Target, a CdiI immunity protein domain-containing protein from Paracoccaceae: MNRAEYEKQMISAAILVFMGYLSHESRLCPALLEDHVDAETGEVFPHGWMARVTDAFCAGRLNQTERDTLLHEAEKHLKPEDDSLSNLIAVSFVENLPPPQEQGYKLIAGYPALLRQYAIVFGTR

Starting nanobody, numbered sequentially along the chain: QVQLVESGGGLVQAGGSLRLSCAASGRTSSIYDIGWFRQAPGKEREIVGAIKWAGGRTYYADSVRGRVTISRDYAQNTVYLQMNSLKPEDTAVYYCAARVFEPNGYFLSIKPYDYWGQGTQVTVSS

All structures and binding effects below were predicted by a model, and experiments might show otherwise.

## Candidate 1: Phe107→Arg

The change Phe107→Arg, in the binder's CDR3, scored far below the starting design, which served as the first reference. Phe107 had hydrogen-bonded through its backbone to target Asn87. With arginine, the model could not place the binder reliably, so no new contacts were available to explain the drop.

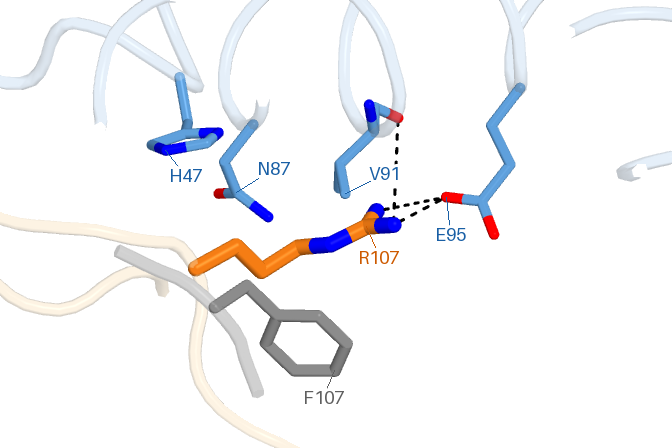
Phe107→Arg near target His47, Asn87, Val91 and Glu95, with the old side chain in gray, the new one in orange and target residues in blue. The close-ups each come from a single predicted structure, whose polar contacts are dashed; some don't hold up in repeat predictions, and the text doesn't count them.

## Candidate 2: Lys52→Tyr

In CDR2, Lys52→Tyr was predicted to impair binding. The lysine had formed a salt bridge with target Glu95 and hydrogen bonds to Asn96 and the Val91 backbone. The variant had no dependable placement, possibly because a bulky, neutral ring was a poor substitute for a flexible amine among these polar groups.

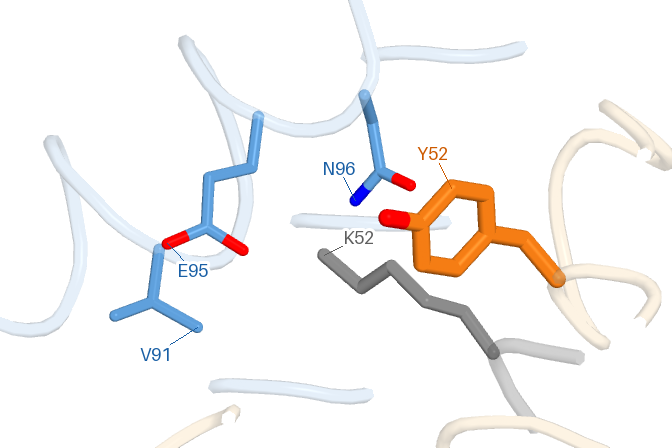
Lys52→Tyr beside target Val91, Glu95 and Asn96.

## Candidate 3: Gly105→Tyr

Gly105→Tyr ranked far worse than the reference. The backbone of this CDR3 glycine had hydrogen-bonded to target His47, whereas the variant's position on the target was uncertain. A large side chain may have been hard to accommodate in the loop as it then lay.

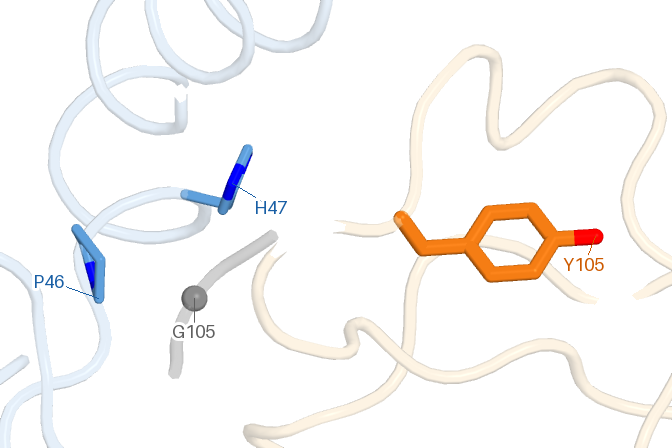
Gly105→Tyr laid onto the reference pose, near target Pro46 and His47.

## Candidate 4: Phe101→Tyr + Pro103→Glu

The CDR3 pair Phe101→Tyr + Pro103→Glu came out behind in the prediction. Phe101 had rested against target His47, and Pro103 against target Gln9. Both replacements added polarity, but the model found no trustworthy arrangement, and neither change could be blamed individually.

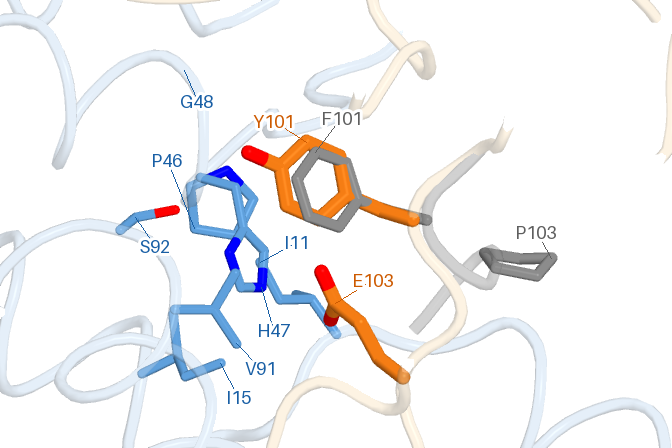
Phe101→Tyr + Pro103→Glu laid onto the reference pose, with target residues including Ile11, Pro46, His47 and Val91.

## Candidate 5: Tyr32→Pro + Gly105→Leu

Together, Tyr32→Pro + Gly105→Leu scored far below the reference. In CDR1, Tyr32 had lain against target Val91 and hydrogen-bonded to Glu95, while the binder's Gly105 backbone had bonded to target His47. Proline removed both ring and hydroxyl, and leucine added bulk to CDR3. Either might have contributed, but the complex was too uncertain to interpret.

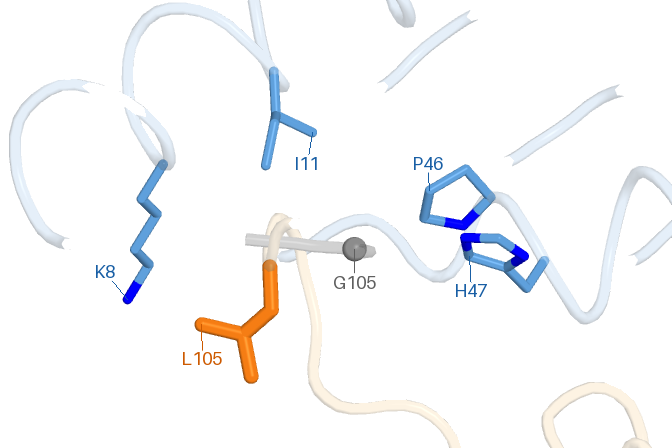
Gly105→Leu near target Lys8, Ile11, Pro46 and His47.

## Candidate 6: Ser29→Trp

Ser29→Trp, in CDR1, was predicted to impair binding severely. Serine had sat against target Phe45, and the variant could not be positioned with confidence. Although aromatic rings can stack, the large, rigid indole may have fitted this site poorly.

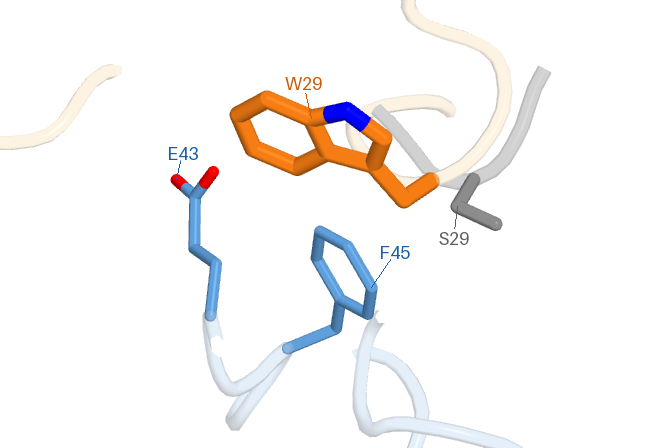
Ser29→Trp beside target Glu43 and Phe45.

## Candidate 7: Ser29→Lys

At the same position, Ser29→Lys ranked better than the starting design and became the reference. Lysine kept the contact that serine had made with target Phe45. Its flexible hydrocarbon stem may have covered the ring more fully, and its charge may have suited nearby target Asp35, although no salt bridge appeared.

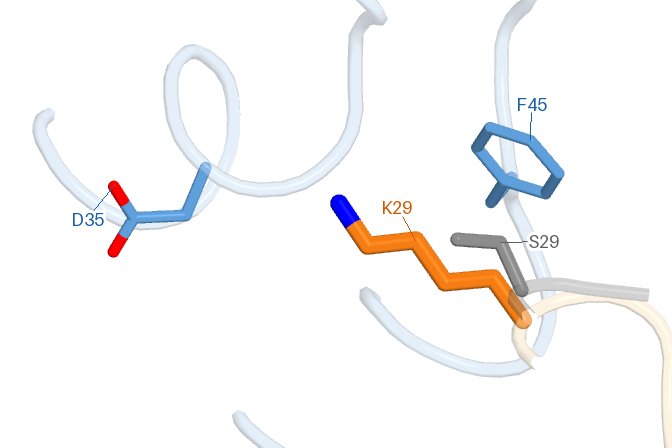
Ser29→Lys with target Asp35 and Phe45.

## Candidate 8: Phe101→Val

Phe101→Val came out ahead in the prediction and was carried forward with Lys29. Phenylalanine had touched target His47 and Val91, while valine touched only His47. Elsewhere, binder Tyr32 gained a hydrogen bond to the target's Val91 backbone, and the backbones of binder Asn104 and target Ser12 became hydrogen-bonded. The smaller hydrophobic side chain perhaps let the surrounding loops settle closer.

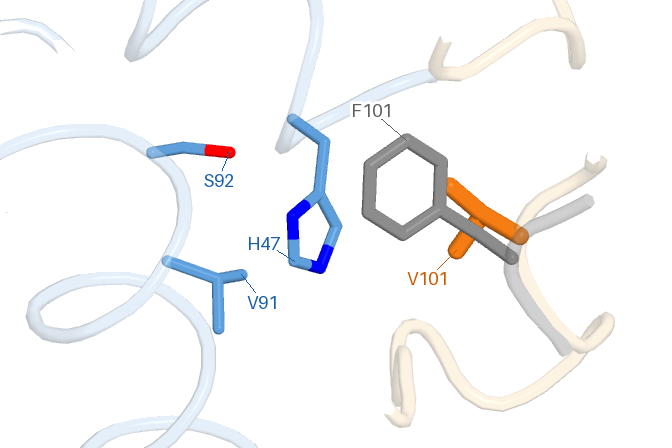
Phe101→Val near target His47, Val91 and Ser92.

## Candidate 9: Asn104→Gln

Lengthening a CDR3 side chain with Asn104→Gln gave a candidate that scored below the reference. Asparagine had leaned on target Lys8 and made backbone-to-backbone hydrogen bonds with Lys8 and Ser12. Glutamine instead packed against and hydrogen-bonded to Ser12.

Binder Ser109 gained a hydrogen bond to target Glu95, but binder Lys52 lost its salt bridge to that residue. Binder Pro103 and Gly105 also lost their contacts with target Gln9 and His47, respectively, suggesting that the extra methylene had unsettled the loop.

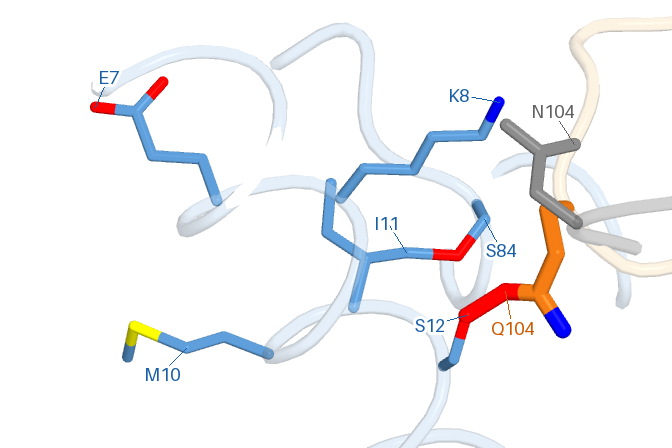
Asn104→Gln among target residues including Lys8, Ile11 and Ser12.

## Candidate 10: Tyr106→Glu

With Tyr106→Glu, the binder ranked worse. The CDR3 tyrosine had hydrogen-bonded to target Asp82 and lain against Asp82 and Asn87, whereas glutamate only grazed Ser84 and Asn87. Binder Asn104 also lost its backbone bonds to target Lys8 and Ser12. Loss of the ring and repulsion from Asp82 were both plausible causes.

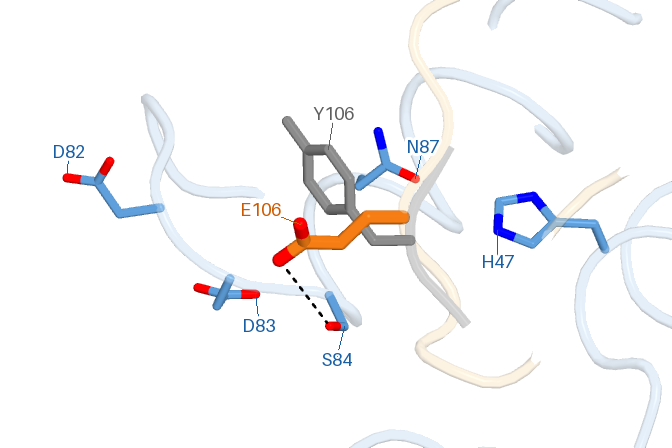
Tyr106→Glu with target His47, Asp82, Asp83, Ser84 and Asn87.

## Candidate 11: Val101→Ser

Val101→Ser came out far behind in the prediction. Serine still touched target His47, but the wider interface changed. Binder Ala54 and Leu108 gained packing against target Ala51 and Val91, and binder Arg57 formed a salt bridge with target Glu102. Meanwhile, the binder lost Tyr32's packing on Val91, Lys52's salt bridge to Glu95 and Asn104's backbone bond to Lys8. Taken with candidate 8, this suggested that position 101 needed hydrophobic character as well as modest size.

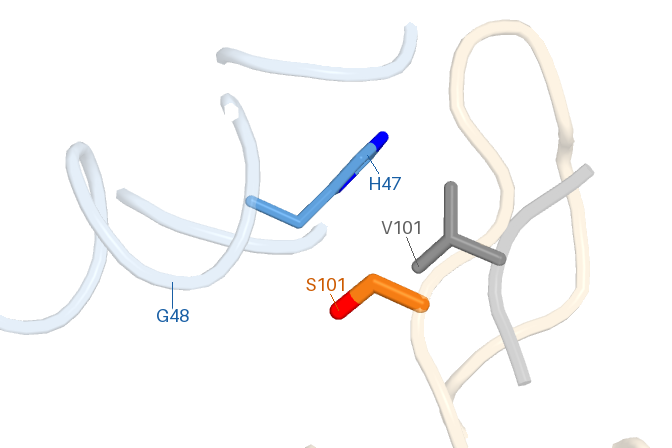
Val101→Ser beside target His47 and Gly48.

## Candidate 12: Pro103→Asp

The change Pro103→Asp was predicted to impair binding greatly. Proline had rested on target Gln9, while aspartate only brushed Ile11 and Ser84, and the binder shifted on the target. Binder Arg57 gained a salt bridge to target Glu102, but the backbone bonds from binder Asn104 and Gly105 to target Lys8, Ser12 and His47 disappeared. Proline's rigid ring had probably helped hold CDR3 in shape.

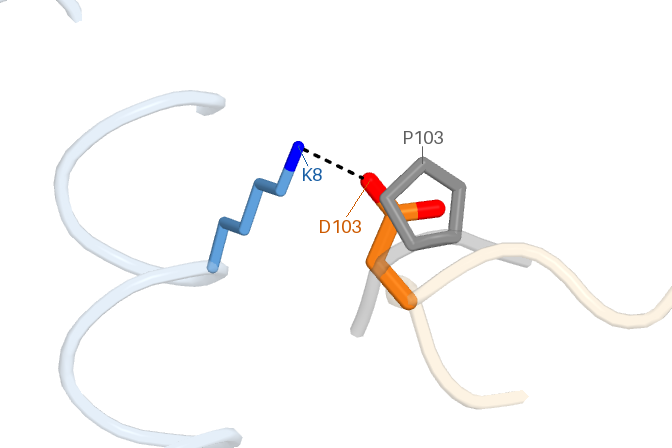
Pro103→Asp near target Lys8, with the reference binder laid onto the new pose.

## Candidate 13: Gly55→Val + Phe107→Arg

The combination Gly55→Val + Phe107→Arg scored above the reference and replaced it. In CDR2, Gly55 had scarcely reached target Ala51, whereas valine packed against Asp55 and Asn96. Binder Phe107 had touched target Val91 and bonded through its backbone to Asn87. Arginine lay against target Ala90 and hydrogen-bonded to Ser86, Asn87, Gln117 and the backbones of Lys79 and Glu81, a polar site suited to its long reach and hydrogen-bond donors.

Binder Arg27 and Lys29 gained packing on target Phe45 and His36, respectively, and binder Lys52 traded its salt bridge with Glu95 for a bond to that residue's backbone. Binder Tyr32 and Asn104 lost their bonds to the target backbone at Val91 and Ser12.

Arg107 alone had ranked far worse in candidate 1, so its effect appeared to depend on context. Because Lys29 and Val101 had also arrived since then, the difference could not be credited to Val55 alone.

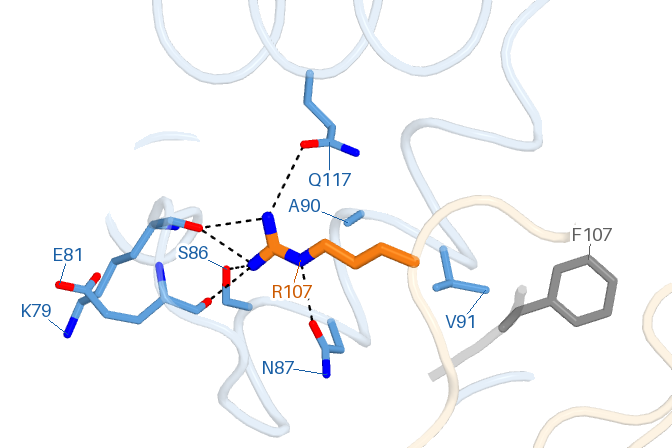
Phe107→Arg among target Lys79, Glu81, Ser86, Asn87, Ala90, Val91 and Gln117, with the previous binder laid onto the new pose.

## Candidate 14: Lys29→Ile

Lys29→Ile ranked far worse than the new reference. Lysine had packed against target Asp35, His36 and Phe45 and hydrogen-bonded to the Asp35 backbone. The isoleucine variant yielded no reliable complex. Since tryptophan had also fared badly, the site seemed to prefer a slender side chain with a polar tip over hydrophobic bulk.

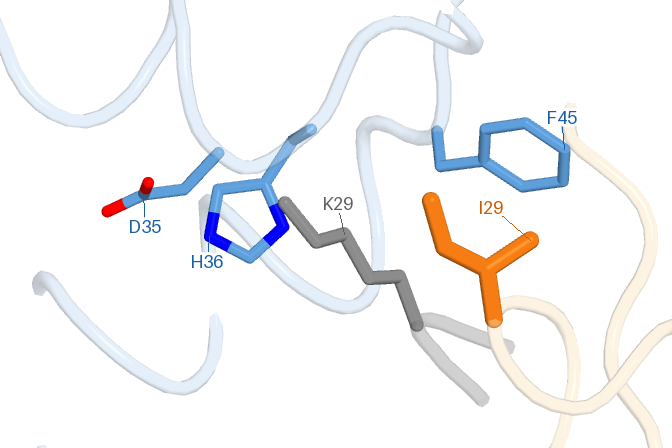
Lys29→Ile beside target Asp35, His36 and Phe45.

## Candidate 15: Ser30→Ile

The neighboring CDR1 change, Ser30→Ile, scored about level with the reference and was not kept. Isoleucine packed against target Phe45, which serine had only skimmed. However, binder Arg27 lost its own contact with that ring, and binder Pro103 and Arg107 lost hydrogen bonds to target His47 and Lys79, respectively. The gain and losses may have cancelled.

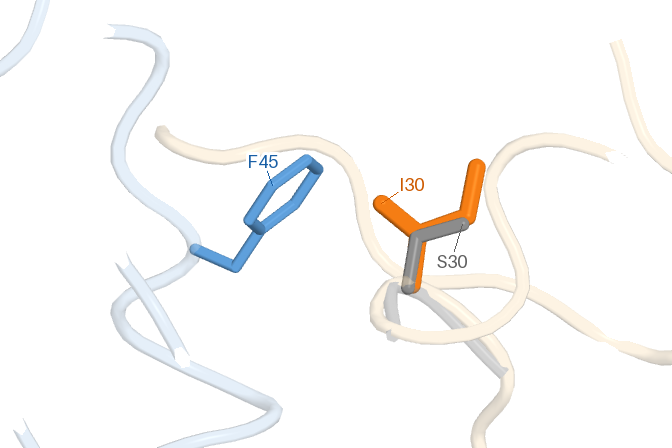
Ser30→Ile next to target Phe45.

## Candidate 16: Gly105→Trp

Gly105→Trp left predicted binding essentially unchanged, and the reference stood. The glycine backbone had hydrogen-bonded to target Asn87, while tryptophan made only glancing contact with Asn87 and Val91. Binder Val101 and Glu102 lost their packing on target Val91 and Lys8, respectively. Bulk was tolerated here, unlike in candidate 3, perhaps because position 105 now lay by Asn87 and had more room than it had beside His47.

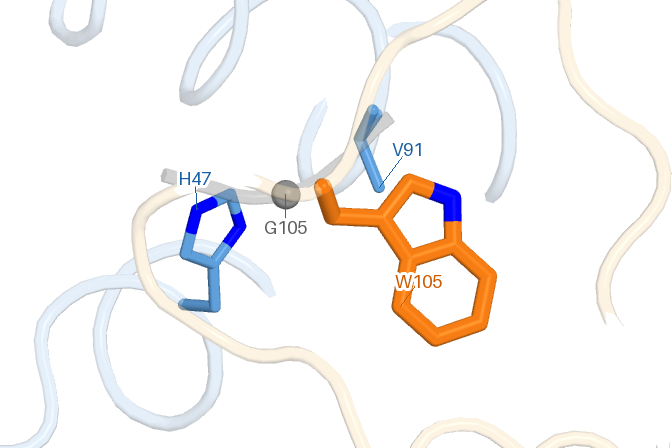
Gly105→Trp with target His47 and Val91.

## Candidate 17: Ala54→Arg + Leu108→Lys

In the prediction, Ala54→Arg + Leu108→Lys came out far behind. In CDR2, Ala54 had nestled against target Ala51 and Arg52, with a backbone hydrogen bond to the latter. Arginine instead contacted target Asp35, Gly48 and Ala51 and bonded to the Asp35 backbone. In CDR3, Leu108 had lightly touched target Glu95, and lysine made no lasting contact.

Binder Lys29 gained packing on target Val37 but lost its Asp35 bond and His36 contact, and binder Val55 came away from target Asn96. Binder Tyr32 and Lys52 gained hydrogen bonds to the target's Val91 backbone and Asn96, respectively. Arg54 may have competed with Lys29 for Asp35, although neither change was tested alone.

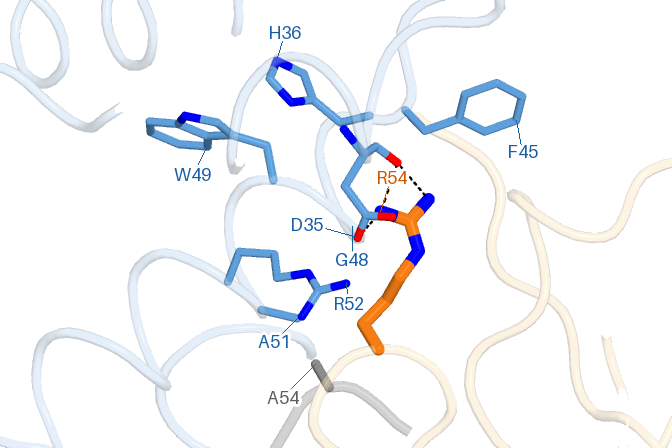
Ala54→Arg among target residues including Asp35, His36, Gly48, Ala51 and Arg52.

## Final design

Candidate 13 was the best overall and ranked far better than the starting design, with a confidently predicted interface. It carried Ser29→Lys + Gly55→Val + Phe101→Val + Phe107→Arg.

Final sequence: QVQLVESGGGLVQAGGSLRLSCAASGRTKSIYDIGWFRQAPGKEREIVGAIKWAVGRTYYADSVRGRVTISRDYAQNTVYLQMNSLKPEDTAVYYCAARVVEPNGYRLSIKPYDYWGQGTQVTVSS

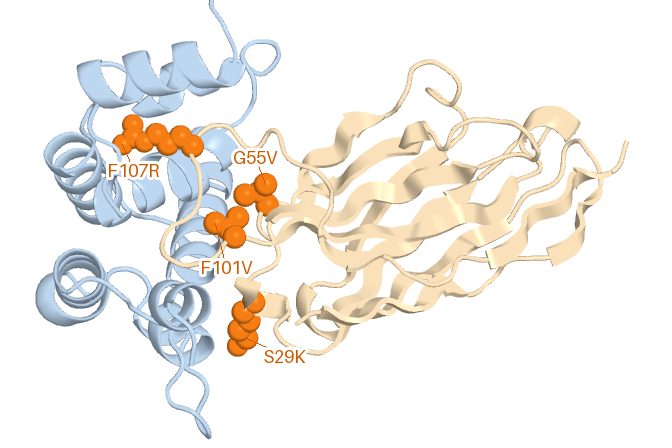
The whole final complex, with the target in pale blue, the binder in pale orange and side chains that differ from the start as orange spheres.

## What the predictions favored

The clearest preferences were for a flexible, polar-tipped lysine at binder position 29, against target Asp35, His36 and Phe45, and a compact hydrophobic valine at position 101, against target His47 and Val91. Binder Val55 and Arg107 were favored as a pair in that background, with valine packing on target Asp55 and Asn96 and arginine hydrogen-bonding around target Ser86, Asn87 and Gln117.

The predictions also favored keeping the binder's Lys52 near target Glu95, along with the rigid Pro103, short amide Asn104 and aromatic Tyr106 in CDR3, although these were tested only in earlier backgrounds. Binder Arg27, Tyr32, Ala54 and Arg57 also supported the final modelled interface but were never varied alone.

Changes to avoid, by these predictions, were hydrophobic bulk at binder position 29, tyrosine at 52, serine at 101, a longer amide at 104, acidic residues at 103 or 106, and the basic pair at 54 and 108. Larger side chains at 30 and 105 brought no predicted benefit, and the cost of bulk at 105 appeared to depend on how CDR3 lay against the target.